The starting design was an antibody Fv that sat against its target, an Ig-like domain-containing protein from Microbacterium, with its long heavy CDR3 running alongside a target strand and its light-chain loops resting nearby.

Target: MLRALDPAESPASDAYRVPWHVDRDDPAHPLIVNESPDALTYVRIHVADGDHAPDRESWGRMGPGESRELCLCGCDLDDTTVTITWFRADGELEWAWAFVL

Starting design: VH: QVQLVQSGAEVKKPGSSVKVSCKASGGTLDNFGVGWVRQAPGQGLEWVGSVFPFLGFTNYARKFQGRVTITADKSSNIAYMELTSLRFEDTAVYYCARVYLKSVTEGFVALNLVMDVWGQGTTVTVSS VL: QSALTQPPSASGSPGQSVTISCTGTYNDVGRYIYVSWYQQHAGKVPKLMIFENSRRPSGVPDRFSGSKSGNTASLTVSGLQAEDEADYYCSSKGSDPFSVVFGGGTKLTVL

Co-folded model of the target and the binder:
């Protein structure tokens, strides 16, 4: 449970589904798809690979259904965590989601 | 309720390193981020960096990039901040703080970057 | 890049209201600007007073209120009391992912 500073907070405003689908047919080149009906903005990818310096990519705006390939070439896939950060089209809140391969 | 308890004061020479610990109780580092904020004497608050163990993600203020390492040990529930190549201007009180996060259905989080629980502070003095 | 500008000082007499401003230097369309406010008494640790522009944590009196209009956030302390004398800092997300920025702080004096 990562929440609870203010009992007056509206729980209904927190209902938001992860917009991402990760196609892992080739785990070294996963395809990341915006499966939501909304454009997502300031999309950034953060790759943490054990001892390697984190790589960062800026993908900018991704419209509904848009996909991008992430190259994890040279990464130790068993020790790799990928974090996506983004904003909703009209949102003021930065969202984060992490996955492993 | 989460509490954060920091290691004791340090006196260091220029060019050396300091490692400050921040032990969490009443919650686990799997559930929140830890931010590090410093305050030089008579000065304001300055963000140093944060770790988000549940995301495997760490971020540093550009000013400290290359000199700071922030880590978390989930098994001991302790976060650490190590600052190297110390200078006189690094003299400050160093705070750790819980970074409030919003968890929603599907296991993702929204980051409000709000520091709602603070450690007591660790005074680091750099002098020759 | 986000920089937060606060007046260095503010003052008021007991029972009055004081408003402290926090103005961002960059406010791009679609940028996240949720502002938080922290109170710090001399020699003490900071305490969260306002988050998400206007929300109060449990235990913070309702005489502390926050608002945001455009690029400027405001903290208003009504019914000013002697114990409100402290430094006040605004904070928000910076320009880098997950980065945090603090304003320079405002010393509030109760006359």
């Amino acid at each position: 449970m990562l929440r609870a500073l203010d009992p007056a907070e509206s729980p209904a405003s927190d209902a938001y589904r992860v917009p991402w689908h990760v196609d892992r047919d080739d785990p070294a080149h996963p395809l990341i798809v915006n499966e939501s009906p909304d454009a997502l903005t300031y999309v950034r990818i953060h790759v943490a690979d054990g001892d390697h310096a984190p790589d960062r990519e800026s993908w900018g705006r991704m419209g509904p259904g848009e996909s991008r390939e992430l190259c994890l070439c040279g990464c130790d896939l068993d020790d790799t965590t990928v974090t996506i950060t983004w904003f909703r089209a009209d949102g003021e809140l930065e969202w984060a989601w992490a996955f492993v391969l | 309720q989460v509490q954060l308890v920091q290691s004791g004061a340090e006196v260091k020479k220029p060019g050396s390193s300091v490692k400050v610990s921040c032990k969490a109780s009443g919650g686990t580092l799997d559930n929140f981020g830890v931010g590090w904020v410093r305050q030089a004497p008579g000065q304001g608050l300055e963000w140093v960096g944060s770790v988000f163990p549940f995301l495997g993600f760490t971020n540093y203020a550009r000013k400290f990039q290359g000199r700071v390492t922030i880590t978390a040990d989930k098994s001991s529930n302790i976060a650490y901040m190590e600052l190297t190549s110390l200078r006189f201007e690094d003299t400050a009180v160093y705070y750790c703080a819980r970074v409030y996060l919003k968890s929603v259905t599907e296991g993702f989080v929204a980051l409000n970057l709000v520091m709602d629980v603070w450690g007591q502070g660790t005074t680091v003095t750099v002098s020759s | 890049q986000s920089a937060l500008t606060q007046p260095p000082s503010a003052s008021g007499s007991p029972g009055q209201s004081v408003t402290i401003s926090c103005t961002g230097t960059y406010n791009d369309v679609g940028r996240y600007i949720y502002v938080s406010w922290y109170q710090q008494h001399a020699g003490k640790v900071p305490k969260l007073m306002i988050f998400e522009n206007s929300r109060r944590p449990s235990g913070v009196p309702d005489r502390f209120s926050g608002s945001k209009s455009g690029n400027t956030a405001s903290l208003t302390v009504s019914g000013l009391q002697a114990e409100d004398e402290a430094d006040y800092y605004c904070s928000s997300k910076g320009s880098d992912p997950f980065s945090v920025v603090f304003g320079g702080g405002t010393k509030l004096t109760v006359l």

All structures and all gains or losses in binding were computational predictions, never checked by experiment. Numbering is sequential along each chain and follows no antibody scheme. Antibody residues are labelled heavy or light, and all others belong to the target.

Heavy Val109 and heavy Leu111 made backbone-to-backbone hydrogen bonds with Ala96 and Glu94, respectively. Heavy Phe108 lay against Tyr16, Arg17, Val18, Trp95 and Trp97, while light CDR3 covered Arg44, His46, Thr85, Phe87 and Glu94.

The first design, light p.Arg55Lys, was level with the start by the score and was not kept. The CDR2 arginine had only grazed Asp6, Ala8, Glu9 and Ser10, and the lysine made no lasting contact. Elsewhere, a salt bridge between heavy Glu106 and Arg17 disappeared at no evident cost.

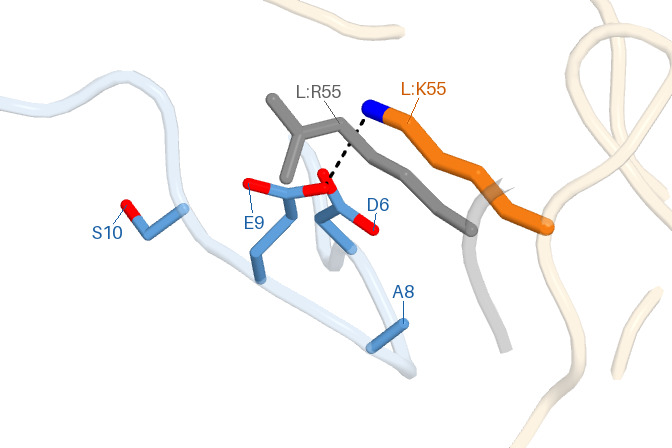
Light p.Arg55Lys, with the old side chain gray, the new one orange, and target Asp6, Ala8, Glu9 and Ser10 blue. Throughout, dashed lines are the polar contacts of just the one model drawn; the text follows the consensus of the predictions, so the two can differ.

Heavy p.Phe108His + light p.Arg31Gln + light p.Tyr34Phe + light p.Phe51Leu was inferior by the score, so the start remained the parent. The original residues had touched the Trp95 patch, Tyr42, Glu92–Leu93 and Leu5–Asp6, respectively. The variant could not be placed reliably, and no single substitution could be blamed.

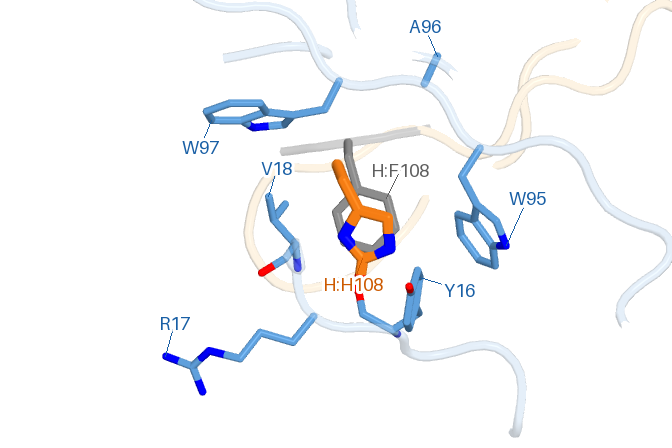
Heavy p.Phe108His with target Tyr16, Val18, Trp95 and Trp97.

Heavy p.Lys102Tyr proved far superior by the score and became the parent. This CDR3 lysine had merely brushed Glu9 and Ser13, whereas tyrosine packed against Glu9, Ser10 and Pro11. Its ring probably offered that stretch a broader, firmer surface than a flexible, charged chain did. The pose also shifted, adding a backbone hydrogen bond between heavy Gly107 and Ala98 and separating heavy Glu106 from Arg17.

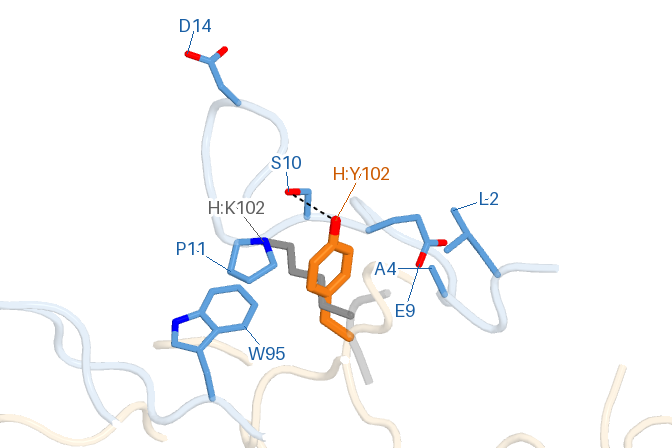
Heavy p.Lys102Tyr with target Glu9, Ser10 and Pro11.

The score put heavy p.Leu55Phe + heavy p.Tyr102Trp + heavy p.Gly107Pro + heavy p.Asp116Met down as far inferior to the new parent. The replaced residues had bonded to Thr83 and Ala98 and packed against Glu9–Pro11 and Leu5. No dependable pose emerged. Proline restricts the backbone and lacks an amide hydrogen, so it may have disturbed the pairing with Ala98, but its effect was not isolated.

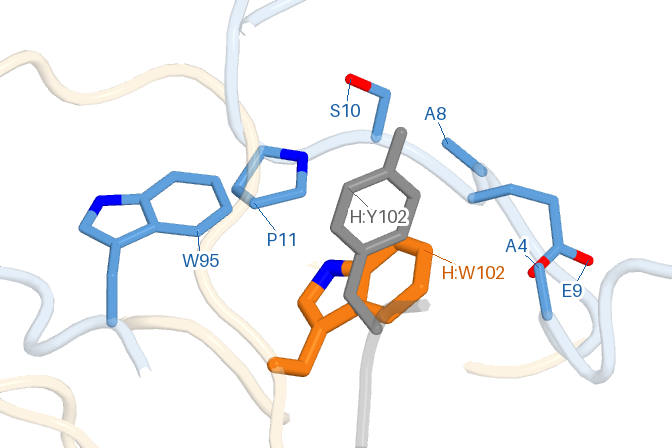
Heavy p.Tyr102Trp, laid onto the parent's pose, with target Glu9, Ser10 and Pro11.

On its own, heavy p.Phe108Asn was far inferior by the score. Asparagine hydrogen-bonded to the Tyr16 backbone and still touched Val18, Trp86 and Trp95, but gave up the ring's packing with Tyr16, Arg17 and Trp97. The pose moved and the Ala98 bond was lost. A small polar group apparently could not replace a ring on this largely aromatic surface.

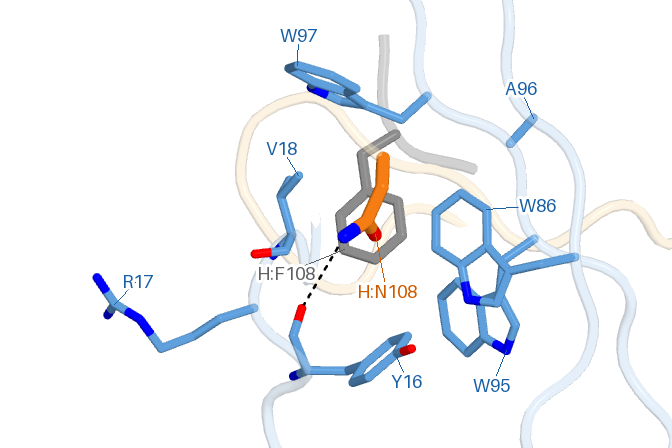
Heavy p.Phe108Asn with target Tyr16, Val18, Trp86, Trp95 and Trp97.

Heavy p.Thr105Glu was dropped as far inferior by the score. The CDR3 threonine had no persistent contact, and glutamate only skimmed Val18. Light Tyr32 gained packing with Tyr42 and Phe87 while light Pro97 left Glu94, but these changes did not explain so large a loss.

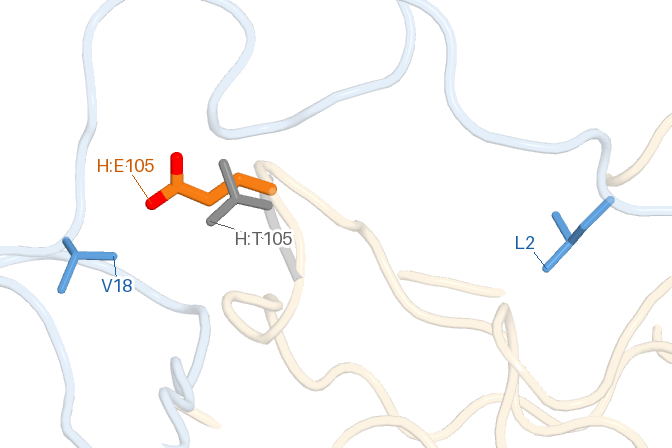
Heavy p.Thr105Glu with target Leu2 and Val18.

Combining heavy p.Phe57Tyr + heavy p.Tyr102Lys + heavy p.Val104Ala + light p.Lys93Tyr gave a far inferior design by the score. It undid the earlier tyrosine gain, removed the lysine that had formed a salt bridge with Glu94, and altered residues lying against His46, Pro54 and Trp95. Its pose was uncertain, and any of these could have contributed.

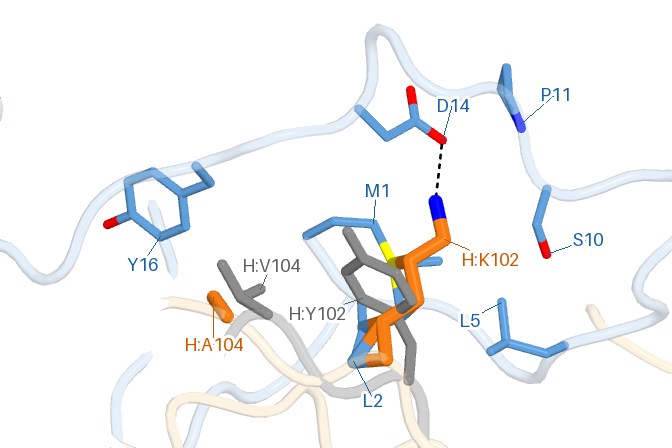
Heavy p.Tyr102Lys + heavy p.Val104Ala with target Ser10, Pro11, Asp14 and Tyr16.

With heavy p.Val109Ile, the design was far inferior by the score. The backbone bond to Ala96 survived, but the pose shifted, taking heavy Tyr102 off Ser10 and Pro11 and light Phe98 off Thr85. The cost of one extra carbon seemed to lie in packing lost elsewhere.

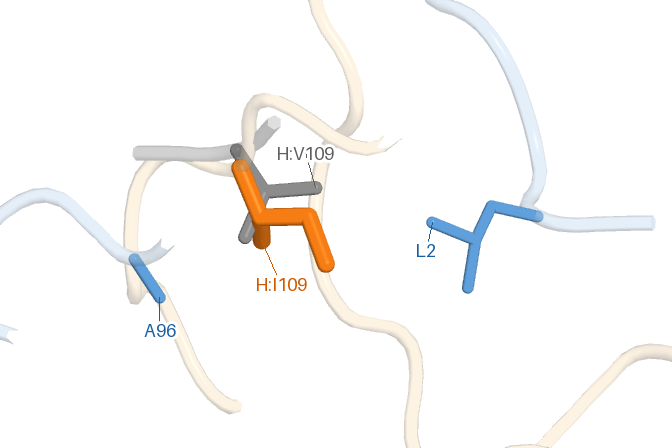
Heavy p.Val109Ile with target Leu2 and Ala96.

Heavy p.Tyr100Ser + heavy p.Phe108Trp + light p.Tyr34Phe + light p.Ser58Asn came out far inferior by the score. In the parent, the first three positions had covered Leu5, the aromatic patch and Leu93, while light Ser58 had no stable partner. Without a trustworthy pose or a separate test, it remained unclear whether tryptophan was too large for the patch.

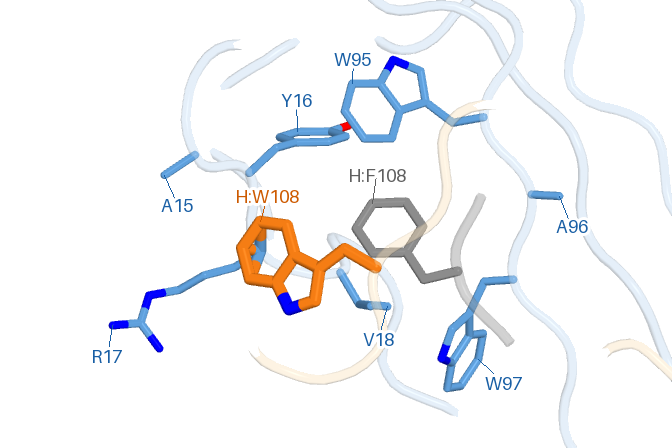
Heavy p.Phe108Trp with target Tyr16, Val18, Trp95 and Trp97.

By the score, heavy p.Phe108Asp was far inferior to the parent. Its contacts could not be assigned with confidence. Aspartate removed the ring and introduced a charge that is costly to bury among tryptophans, a likely reason for the loss and one consistent with the asparagine result.

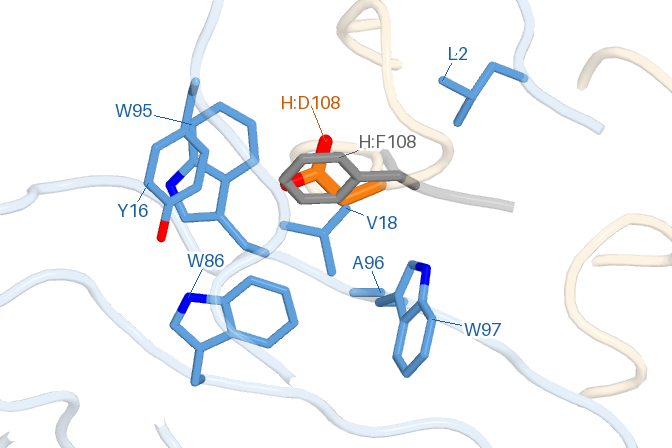
Heavy p.Phe108Asp with target Tyr16, Trp86, Trp95 and Trp97.

Heavy p.Leu113Tyr + light p.Val29Asp + light p.Lys93Arg + light p.Pro97Ser was superior by the score, and all four substitutions passed into the new parent. Heavy Tyr113 hydrogen-bonded to Glu94, where leucine had made no regular contact. Light Ser97 traded some of proline's packing for hydrogen bonds to Thr85 and Glu94. Light Arg93 kept the Glu94 salt bridge and added contact with Phe87, though it remained near the like charge of Arg44. Light Asp29 largely let go of Tyr42, and the unchanged light Asp96 gained a salt bridge to Arg44. The richer polar network plausibly helped, but the credit belonged to the set.

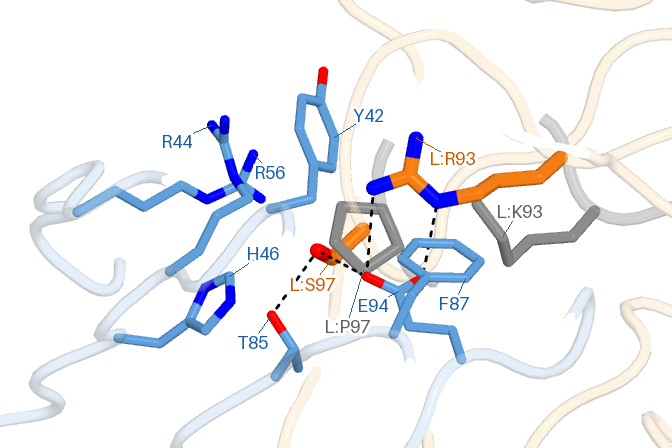
Light p.Pro97Ser + light p.Lys93Arg with target Arg44, Thr85, Phe87 and Glu94.

Light p.Arg31Gly left the score about the same and was not adopted. The CDR1 arginine had hydrogen-bonded to Thr41 and leaned on Tyr42 and Phe87, while glycine scarcely reached Tyr42. Those contacts apparently brought little net benefit.

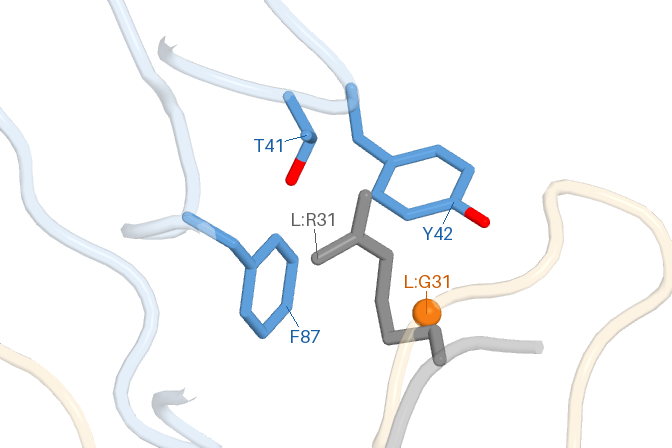
Light p.Arg31Gly with target Thr41, Tyr42 and Phe87.

Repeated on this parent, light p.Arg55Lys was comparable by the score, and arginine stayed. Neither side chain held a contact with the target, which fitted the neutral result.

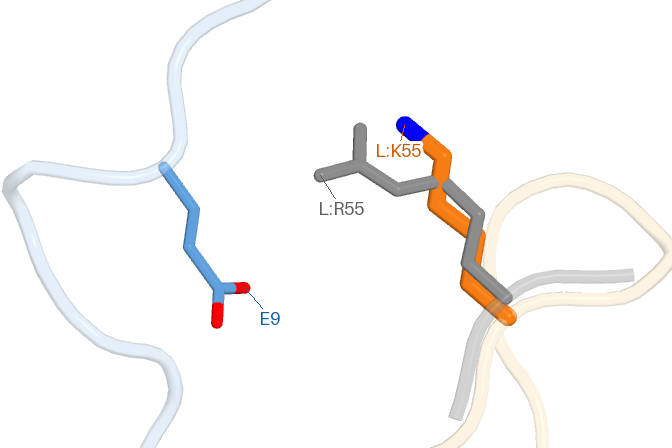
Light p.Arg55Lys with target Glu9.

Heavy p.Val109Tyr + light p.Arg31Trp + light p.Ser97Gln + light p.Phe98His roughly matched the parent by the score and did not replace it. Heavy Tyr109 kept the Ala96 backbone bond, while light Trp31 disengaged. Light Gln97 and light His98 left the Thr85 area for Tyr42, Arg44 and Phe87. Heavy CDR2 gained contacts with Thr83, and heavy Tyr113 lost its hydrogen bond. Gains and losses may have cancelled, and bulk alone now seemed a poor explanation for the earlier isoleucine result.

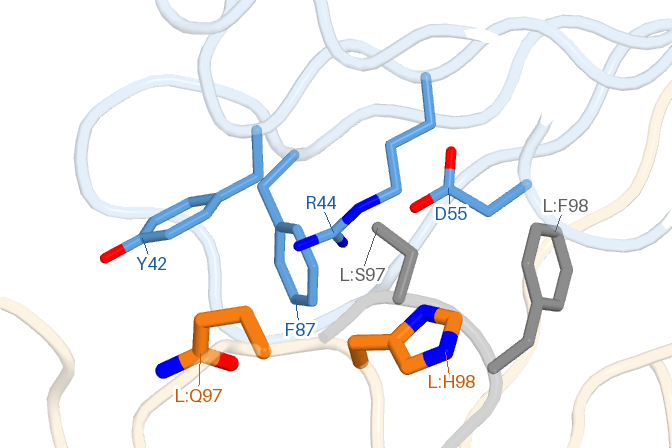
Light p.Phe98His + light p.Ser97Gln, with the parent laid onto the new pose, beside target Tyr42, Arg44 and Phe87.

The design carrying heavy p.Ala110Arg was inferior by the score. Arginine packed against Leu93 and Trp95 as alanine had, but heavy Tyr102 lost Pro11 and Leu93, and heavy Asp116 lost its packing with Leu5. The long side chain may have crowded its CDR3 neighbours.

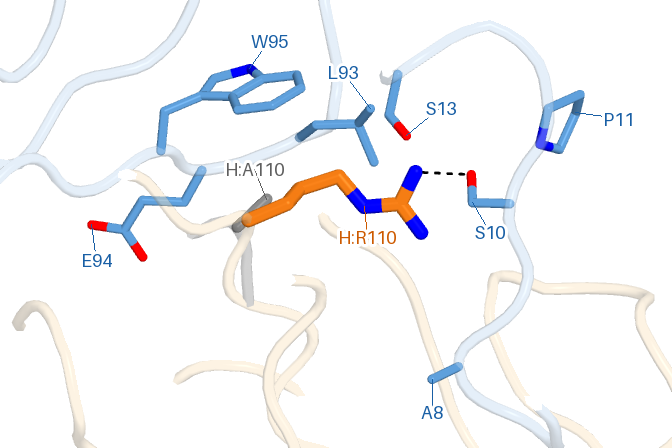
Heavy p.Ala110Arg with target Pro11, Leu93 and Trp95.

For heavy p.Gly107Ile + light p.Ser58Gln + light p.Asp96Glu + light p.Phe98Thr, the result was inferior by the score. In a shifted pose, heavy Ile107 retained the Ala98 bond and light Gln58 paired with the Met1 backbone. However, light Glu96 lacked aspartate's salt bridges to Arg44 and Arg56, light Thr98 lacked the ring's packing with Thr83, Thr85 and Ala96, and heavy Tyr113 left Glu94. Together these losses probably outweighed the gains.

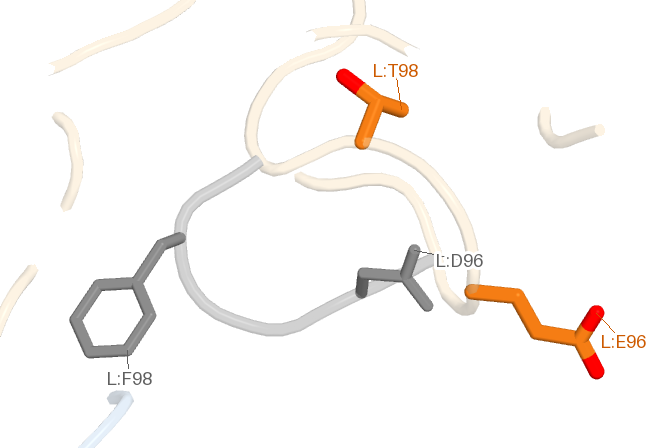
Light p.Asp96Glu + light p.Phe98Thr, with the parent laid onto the new pose and no target residue near enough to draw.

Heavy p.Tyr102Phe was inferior to the parent by the score. Phenylalanine kept Ser10 and Pro11 and reached Pro7, but lost Leu93. The tyrosine hydroxyl may have helped position the ring, although no hydrogen bond from it to the target was seen.

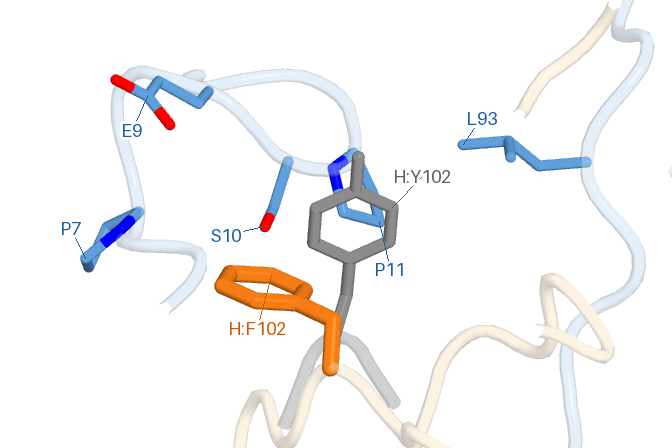
Heavy p.Tyr102Phe with target Pro7, Ser10, Pro11 and Leu93.

The best design overall carried heavy p.Lys102Tyr + heavy p.Leu113Tyr + light p.Val29Asp + light p.Lys93Arg + light p.Pro97Ser. It was far superior to the start by the score, and its interface was predicted with confidence.

Final design: VH: QVQLVQSGAEVKKPGSSVKVSCKASGGTLDNFGVGWVRQAPGQGLEWVGSVFPFLGFTNYARKFQGRVTITADKSSNIAYMELTSLRFEDTAVYYCARVYLYSVTEGFVALNYVMDVWGQGTTVTVSS VL: QSALTQPPSASGSPGQSVTISCTGTYNDDGRYIYVSWYQQHAGKVPKLMIFENSRRPSGVPDRFSGSKSGNTASLTVSGLQAEDEADYYCSSRGSDSFSVVFGGGTKLTVL

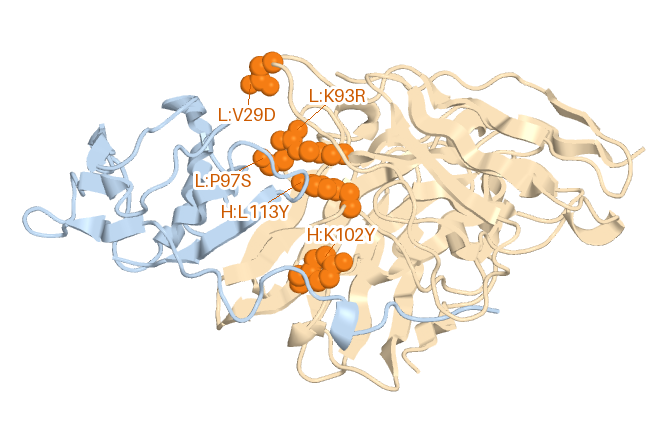
The final complex, with the target pale blue, the antibody pale orange and the side chains that differ from the start as orange spheres.

Against this target, the predictions favored a heavy CDR3 whose backbone paired with Glu94, Ala96 and Ala98. Single substitutions supported phenylalanine at heavy 108 for the aromatic patch, tyrosine at heavy 102 against Ser10, Pro11 and Leu93, valine at heavy 109 and a small alanine at heavy 110. Evidence from combined substitutions was less direct, but it favored polar partners for Glu94 (heavy Tyr113, light Arg93 and light Ser97), light Asp96 facing Arg44 and Arg56, and a ring at light 98. Light 31 and light 55 tolerated change. The predictions disfavored small polar or acidic residues at heavy 108, glutamate at heavy 105, isoleucine at heavy 109 and arginine at heavy 110.